User: What does the starting design look like, and how does it sit on its target, the phage tail terminator-like protein from Pyramidobacter?

Target: MAIDYREELNALCQAFHARWGDETPVAWENVSYSPQSGVPWVRFSVRPAKSSQVTIGNPGNNVFRYPGIVDVQVFTPKHGGMTEAARLADKAIGIFHDLILDGFVFSEGYLTVPASSDDAWHQVNVTVEYRRSTVK

Starting binder: SEEEEAEAIEQAYVEELLRLLSRVDAIIISATTYSEEQFREMYETLQEIKDILEEQAPKSKRIHNFIIYYRMLRDYVNELYRESQQ

This is the structural model for those sequences.
Amino acid sequence: MAIDYREELNALCQAFHARWGDETPVAWENVSYSPQSGVPWVRFSVRPAKSSQVTIGNPGNNVFRYPGIVDVQVFTPKHGGMTEAARLADKAIGIFHDLILDGFVFSEGYLTVPASSDDAWHQVNVTVEYRRSTVK
Amino acid sequence: SEEEEAEAIEQAYVEELLRLLSRVDAIIISATTYSEEQFREMYETLQEIKDILEEQAPKSKRIHNFIIYYRMLRDYVNELYRESQQ
């Protein structure tokens, strides 16, 4: 069980990294990052949820489902307008919309704006729900 | 295919929305105070964005996501305008 969520995290991070490329700096989960003033950046994080068995059978014929959430927090300079935030968030949603990753199913991405924000940064959050199915 | 054509049309509207957002942003960034003509151009551009969203957002979740950016930009331009009247 413990190793399975590390596989999920690694697979999602690698898929995002490969497709995001040099678009912006990325703040990865559990890695120190200090943003440069005036430079857009994103924070990528994964929140696995409680797994469940969805079928009952002999060992090797049971389907397990591992739901979770991908968050891409988009930070753009405050007072720099809305275009860059809109473009970056649309790209992040598109990455998961088009993503083929073995055993994963992704929901349509959606946006939220936090009620409060940093004085230096405008923030928009992209949320993509996922589930991963495995056979054990 | 019809699906490929629909995706191309959707992409064209997203590009247009980004262009229109950029047009307002460019005015905002160009100065700290704004003429009545600049405010008029910003509001006319915001209206064009709104018209696209009203027509296309029900047809496309991707386009619907731009409503947040429209509202935030509109509110910011309103604040700039209010400050200009003081």

Model: It is an 86-residue minibinder that docks through helices 1 and 3. All structures and binding changes here come from a computer model's assessment of predicted interfaces, with nothing measured.

On helix 1, Leu18 lies against target Ala86 and Arg87, Ser22 hydrogen-bonds to Thr83, and Ile29 touches Gly80. Binder Asp25 hydrogen-bonds to the backbone of Met82 and Thr83, where a target helix begins, and to the Thr83 side chain.

On helix 3, Phe66, Ile68, Tyr69, Met72 and Leu73 cover a largely nonpolar patch including target Met82, Ala86, Leu111, Val113 and Val124. Binder Arg62 forms a salt bridge with target Asp90. This design is the reference until a mutant outscores it.

User: What happens with L21A+L73K?

Model: It is a poorer predicted binder. Ala21 sits closer to target Thr83 than leucine does, and Lys73 still contacts Met82, but binder Ser22 and Asp25 lose their backbone hydrogen bonds with Thr83 and Met82, respectively. A charge beside nonpolar Met82 may be unfavorable, though either substitution could be responsible.

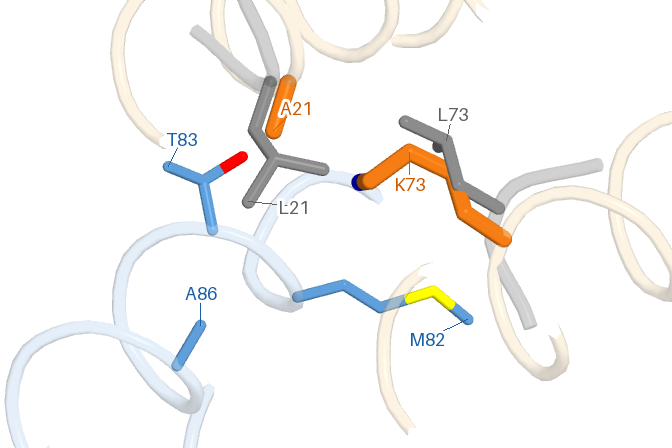
L21A+L73K near target Met82, Thr83 and Ala86, with old side chains gray, new ones orange and target residues blue. The close-ups each come from a single predicted structure, whose polar contacts are dashed; the discussion ignores those that don't recur across predictions.

User: And R62I+Y69E?

Model: This is a large predicted loss, with no reliable docking. Isoleucine cannot replace Arg62's salt bridge to target Asp90, while glutamate brings a charge to where Tyr69 covers target Ala85, Ala86, Leu111 and Val124. Either could be costly.

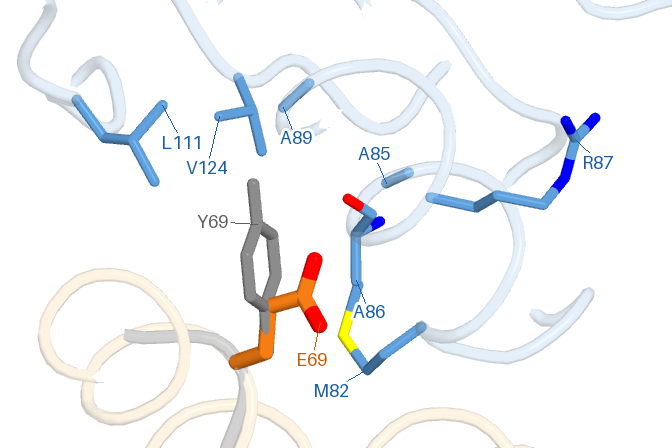
Y69E overlaid on the reference pose, among target Met82, Ala86, Leu111, Val124 and their neighbors.

User: How does R62Y+Y76W fare?

Model: It scores far below the reference, and its placement is uncertain. Tyr62 lacks the positive charge that pairs with target Asp90, and Trp76 enlarges a binder residue with no consistent target contact. Losing the salt bridge is a plausible cause, but it is not tested alone.

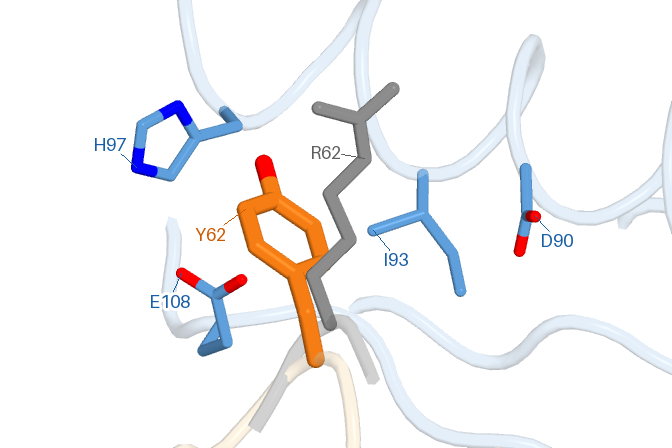
R62Y with target Asp90, Ile93, His97 and Glu108.

User: What about S22W+Y76E?

Model: It underperforms badly in silico, yielding no trustworthy complex. Little Ser22 lies right against target Thr83, where tryptophan may not fit. The new charge at binder position 76 could also contribute.

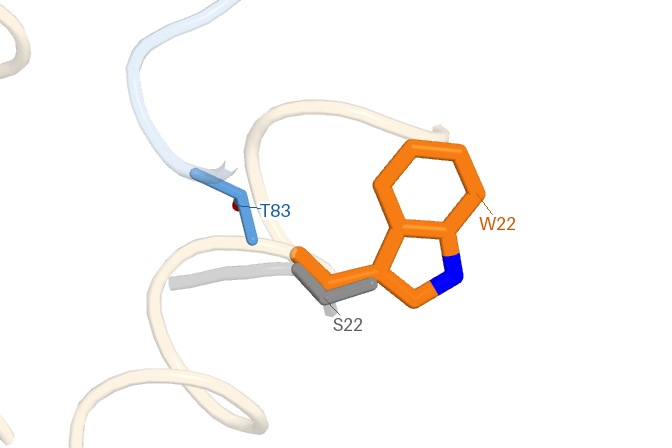
S22W beside target Thr83.

User: What does L73Y do?

Model: It scores below the reference. Tyr73 keeps leucine's contact with target Met82 and adds a backbone hydrogen bond there, but binder Tyr69 loses target Ala85 and binder Met72 loses His122. The larger ring seems to disturb its neighbors' packing.

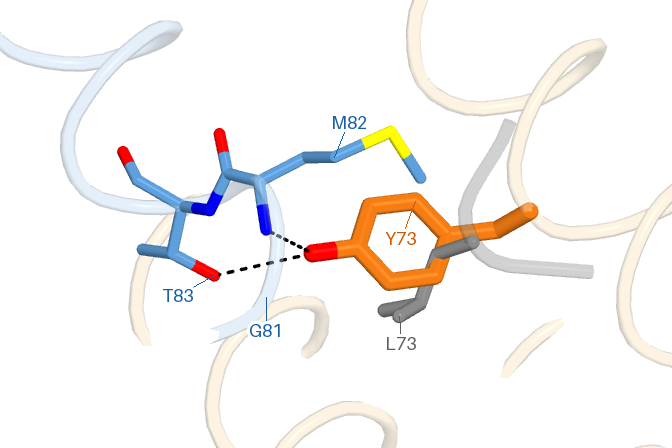
L73Y with target Gly81, Met82 and Thr83.

User: How about L21R+I68E?

Model: The predicted loss is large, and no dependable binding mode emerges. Leu21 only grazes target Thr83 and Ala86, while Ile68 rests on target Leu111. Both become charged, which may suit this greasy surface poorly, but their effects cannot be separated.

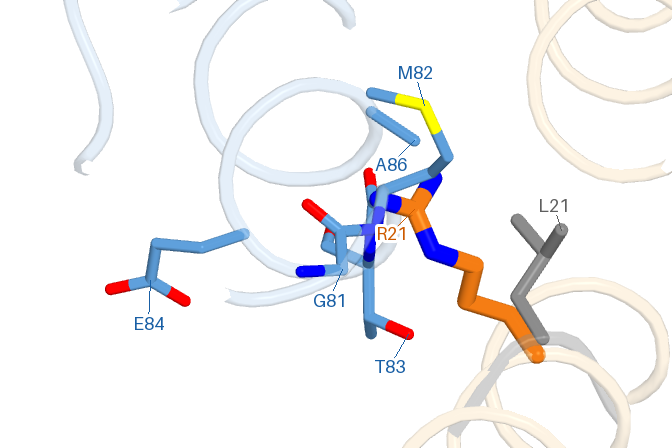
L21R overlaid on the reference pose, near target Met82, Thr83, Glu84 and Ala86.

User: And K61L+L73A?

Model: This mutant is a poorer predicted binder. Leu61 still touches target Glu108 but lacks lysine's complementary charge, and Ala73 hardly reaches Met82. Weaker electrostatic attraction, thinner packing or both could explain it.

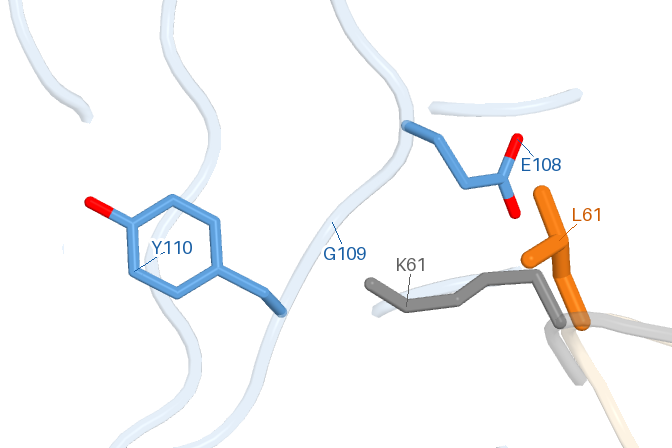
K61L beside target Glu108, Gly109 and Tyr110.

User: What comes of D25L+N65D?

Model: It scores far below the reference, without a convincing docked structure. Leucine's side chain cannot make Asp25's hydrogen bonds to target Met82 and Thr83, and Asp65 puts a charge where asparagine meets target Leu111. Both are reasonable suspects.

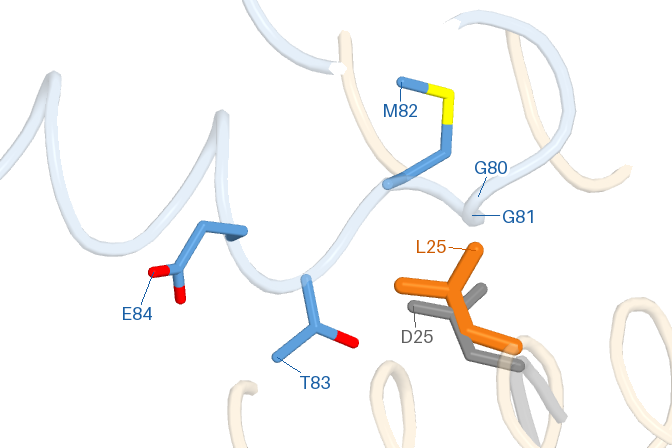
D25L overlaid on the reference pose, next to target Gly80 through Glu84.

User: What about Y34Q+M72Y?

Model: It outperforms the reference in silico and replaces it. Binder loop position 34 has no consistent target contact before or after. Tyr72 keeps methionine's contacts with target Met82 and His122 but loses Val113. Binder Tyr69 gains Met82, while Phe66 leaves Asp90. Fuller coverage of Met82 may help, though neither substitution can be credited alone.

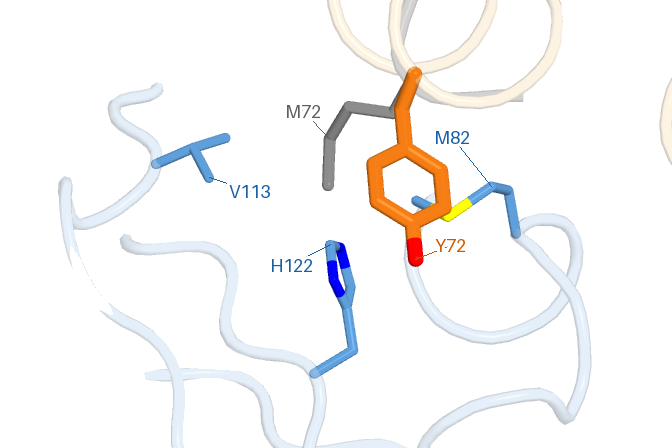
M72Y with target Met82, Val113 and His122.

User: How does L21Q fare?

Model: It gives a predicted loss. Like leucine, Gln21 only brushes target Thr83 and Ala86, now also grazing Met82, and binder Ile68 picks up target Thr112. These contacts do not explain the decline.

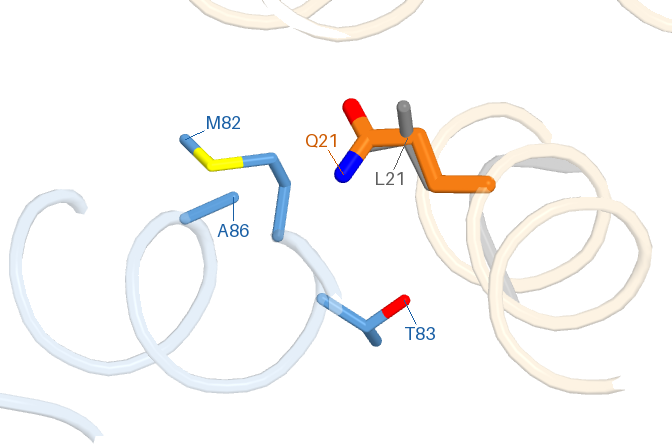
L21Q near target Met82, Thr83 and Ala86.

User: And N78D?

Model: It scores about level with the reference and is not kept. Neither asparagine nor aspartate at this helix 3 position steadily touches the target, which probably explains why the charge matters little.

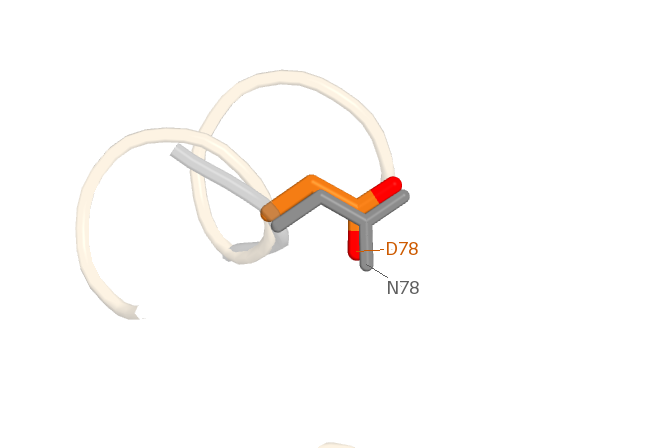
N78D, with no target residue close enough to be drawn.

User: What does Y69I do?

Model: It is a better predicted binder and becomes the reference, retaining Y34Q+M72Y. Ile69 gives up target Ala85 but keeps Met82, Ala86 and Leu111. Binder Asn65 gains a hydrogen bond to the backbone of target Gly109, Phe66 regains Asp90, and Tyr72 reaches Val113. A compact nonpolar side chain apparently lets helix 3 settle more snugly.

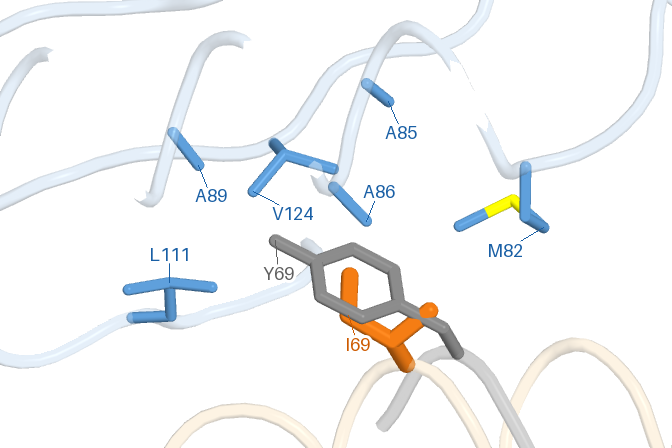
Y69I among target Met82, Ala85, Ala86, Ala89, Leu111 and Val124.

User: What happens with D25A?

Model: The predicted loss is large, leaving no reliable pose. Alanine removes the carboxylate that hydrogen-bonds to target Met82 and Thr83. Exposed backbone NH groups at the start of a helix are natural partners for an acidic side chain, so Asp25 probably anchors the binder by capping this helix.

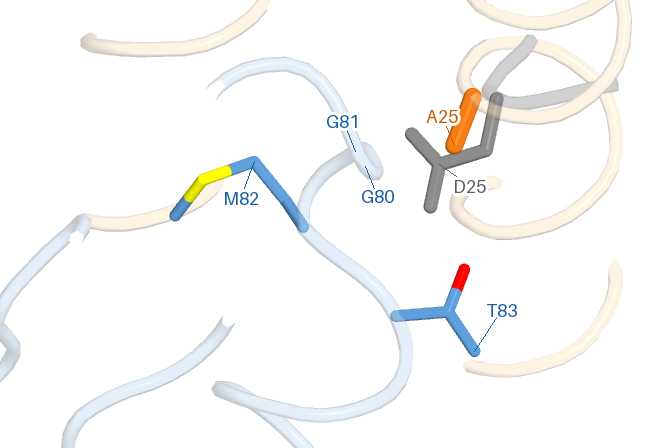
D25A overlaid on the reference pose, beside target Gly80, Gly81, Met82 and Thr83.

User: How about I29E+Y72M?

Model: It scores above the reference and takes its place. Glu29 touches target Gly80, as isoleucine does. The restored Met72 keeps target Met82 and Val113, trading tyrosine's packing and hydrogen bond with His122 for contact with Val124.

Binder Asp25 shifts from Gly81 onto Gly80 and Met82, and Ile28 gains a backbone hydrogen bond with target His79, while Arg62 and Phe66 stop packing against Asp90. A closer fit to the target loop may help, but the credit cannot be divided between the substitutions.

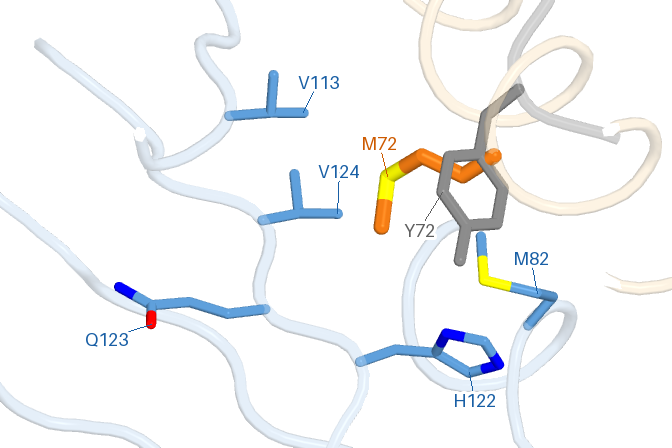
Y72M with target Met82, Val113, His122, Gln123 and Val124.

User: And L18D?

Model: This is a much poorer predicted binder. Leu18 rests on target Ala86 and Arg87, whereas Asp18 merely skims Thr83 and Ala86, forming no salt bridge with Arg87. Binder Arg62 packs against Asp90 again, but the lost nonpolar contact probably matters more.

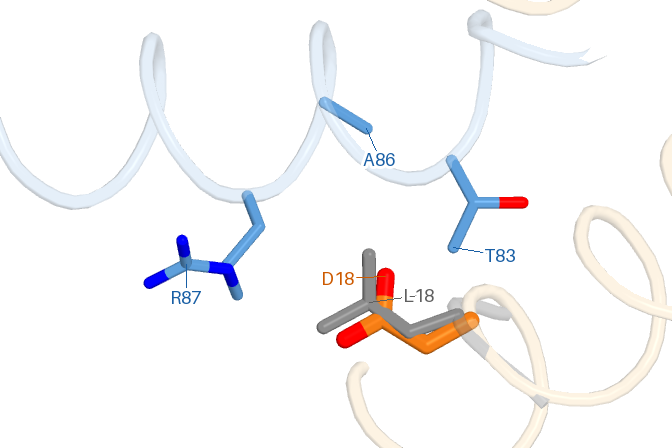
L18D near target Thr83, Ala86 and Arg87.

User: What comes of I68K+L73R?

Model: It falls far below the reference in silico, with no credible docking. Ile68 and Leu73 cover target Leu111 and Met82, respectively. Burying positive charges against those nonpolar residues is likely costly, though the share of each is unknown.

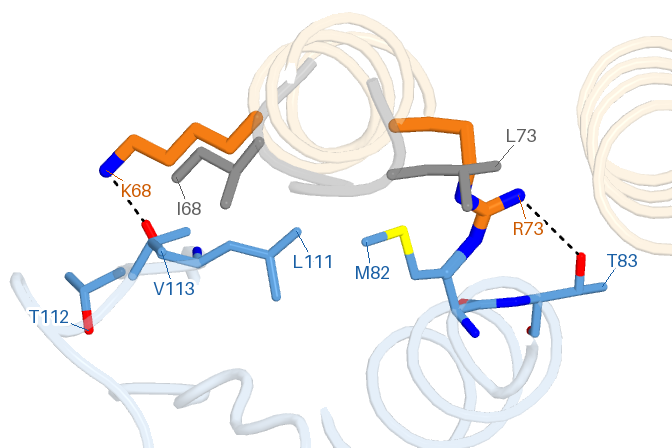
I68K+L73R with target Met82, Thr83, Leu111, Thr112 and Val113.

User: What about D25Y+K61Y?

Model: It brings a large predicted loss, and the binder's position is unresolved. Tyr25 puts a bulky ring in place of the carboxylate at target Met82 and Thr83, while Tyr61 removes the positive charge near Glu108. Given D25A, losing Asp25 may be enough to explain it.

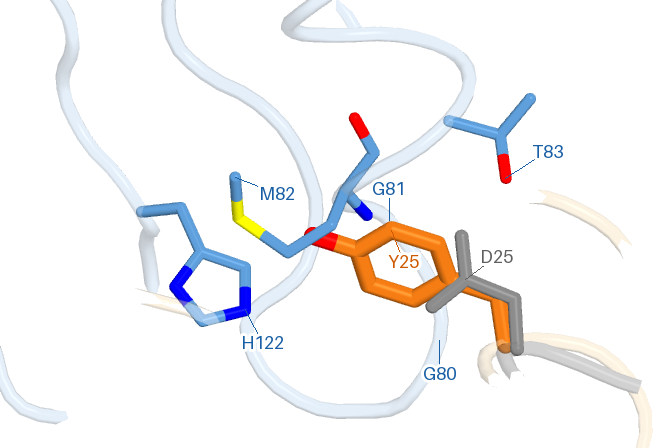
D25Y overlaid on the reference pose, with target Gly80 through Thr83 and His122.

User: How does L18Y fare?

Model: It underperforms in silico. Tyr18 keeps leucine's contacts with target Ala86 and Arg87 and adds hydrogen bonds to their backbone. However, binder Phe66 loses Ala86, and Asp25's packing shifts from Gly80 and Met82 to Gly81 and Thr83. The ring may nudge the binder out of its preferred seat.

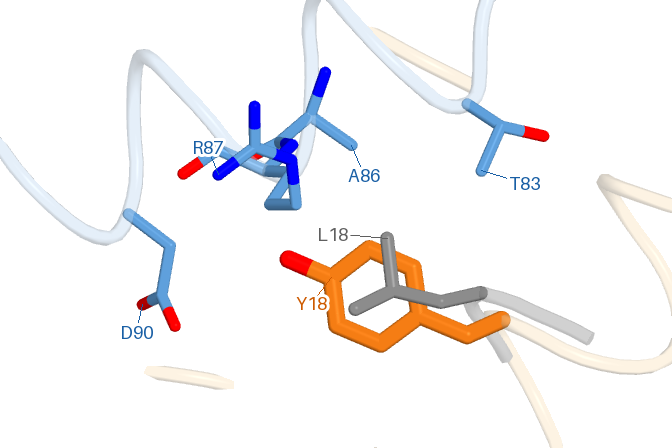
L18Y with target Thr83, Ala86, Arg87 and Asp90.

User: And D25E?

Model: It scores below the reference. Glu25 preserves aspartate's hydrogen bonds and adds another to the backbone of target Gly81, and binder Tyr76 gains Met82. But binder Ile28 and Ala31 lose their backbone hydrogen bonds with target His79. The longer side chain may hold helix 1 away from that loop.

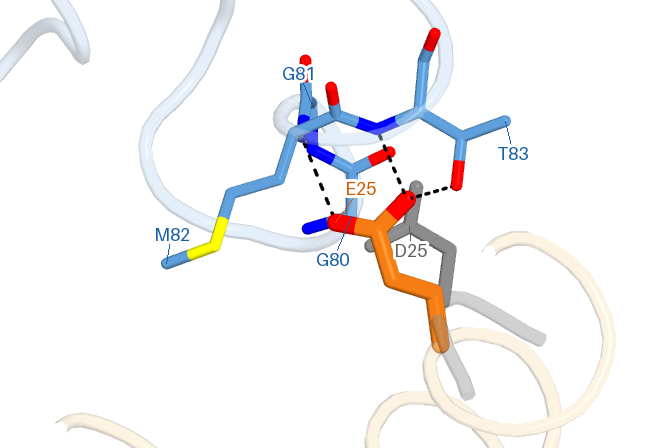
D25E beside target Gly80, Gly81, Met82 and Thr83.

User: Which design comes out best overall?

Model: The best carries I29E+Y34Q+Y69I, with position 72 back at methionine. It is a far better predicted binder than the start, and its interface is modelled with confidence.

Final binder: SEEEEAEAIEQAYVEELLRLLSRVDAIIESATTQSEEQFREMYETLQEIKDILEEQAPKSKRIHNFIIIYRMLRDYVNELYRESQQ

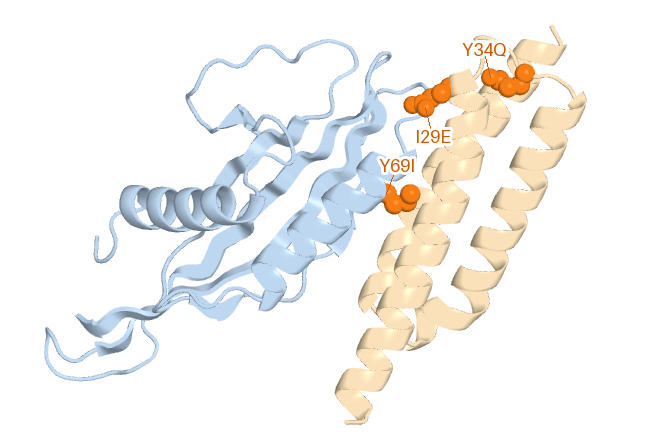
The final complex, with the target pale blue, the binder pale orange and side chains that differ from the start as orange spheres.

User: So what does this target want from a binder?

Model: The predictions favor a short acidic anchor beside well-fitted nonpolar packing. Binder Asp25 is the anchor, hydrogen-bonding to target Met82 and Thr83. Alanine there brings a large predicted loss, and even glutamate falls short. Binder Leu18 suits target Ala86 and Arg87 better than aspartate or tyrosine, and Leu21 is preferred to glutamine.

On helix 3, they favor medium-sized nonpolar side chains over target Met82, Leu111, Val113 and Val124. Isoleucine beats tyrosine at binder position 69, and leucine beats tyrosine at 73. The best design also keeps Phe66, Ile68 and Met72, although position 72 accepts tyrosine too.

Around the edges, binder Arg62 pairs with target Asp90, Lys61 lies by Glu108, and small Ser22 sits against Thr83. These look worth keeping, but they are only changed alongside other residues. Binder Ile28, Ala31 and Tyr76 engage target His79, and Glu29 meets Gly80.

The predictions argue against removing the anchor, placing charges on the nonpolar patch, and enlarging side chains just to gain a hydrogen bond. L73Y, L18Y and D25E all add hydrogen bonds, yet each gives up contacts elsewhere and is a poorer predicted binder.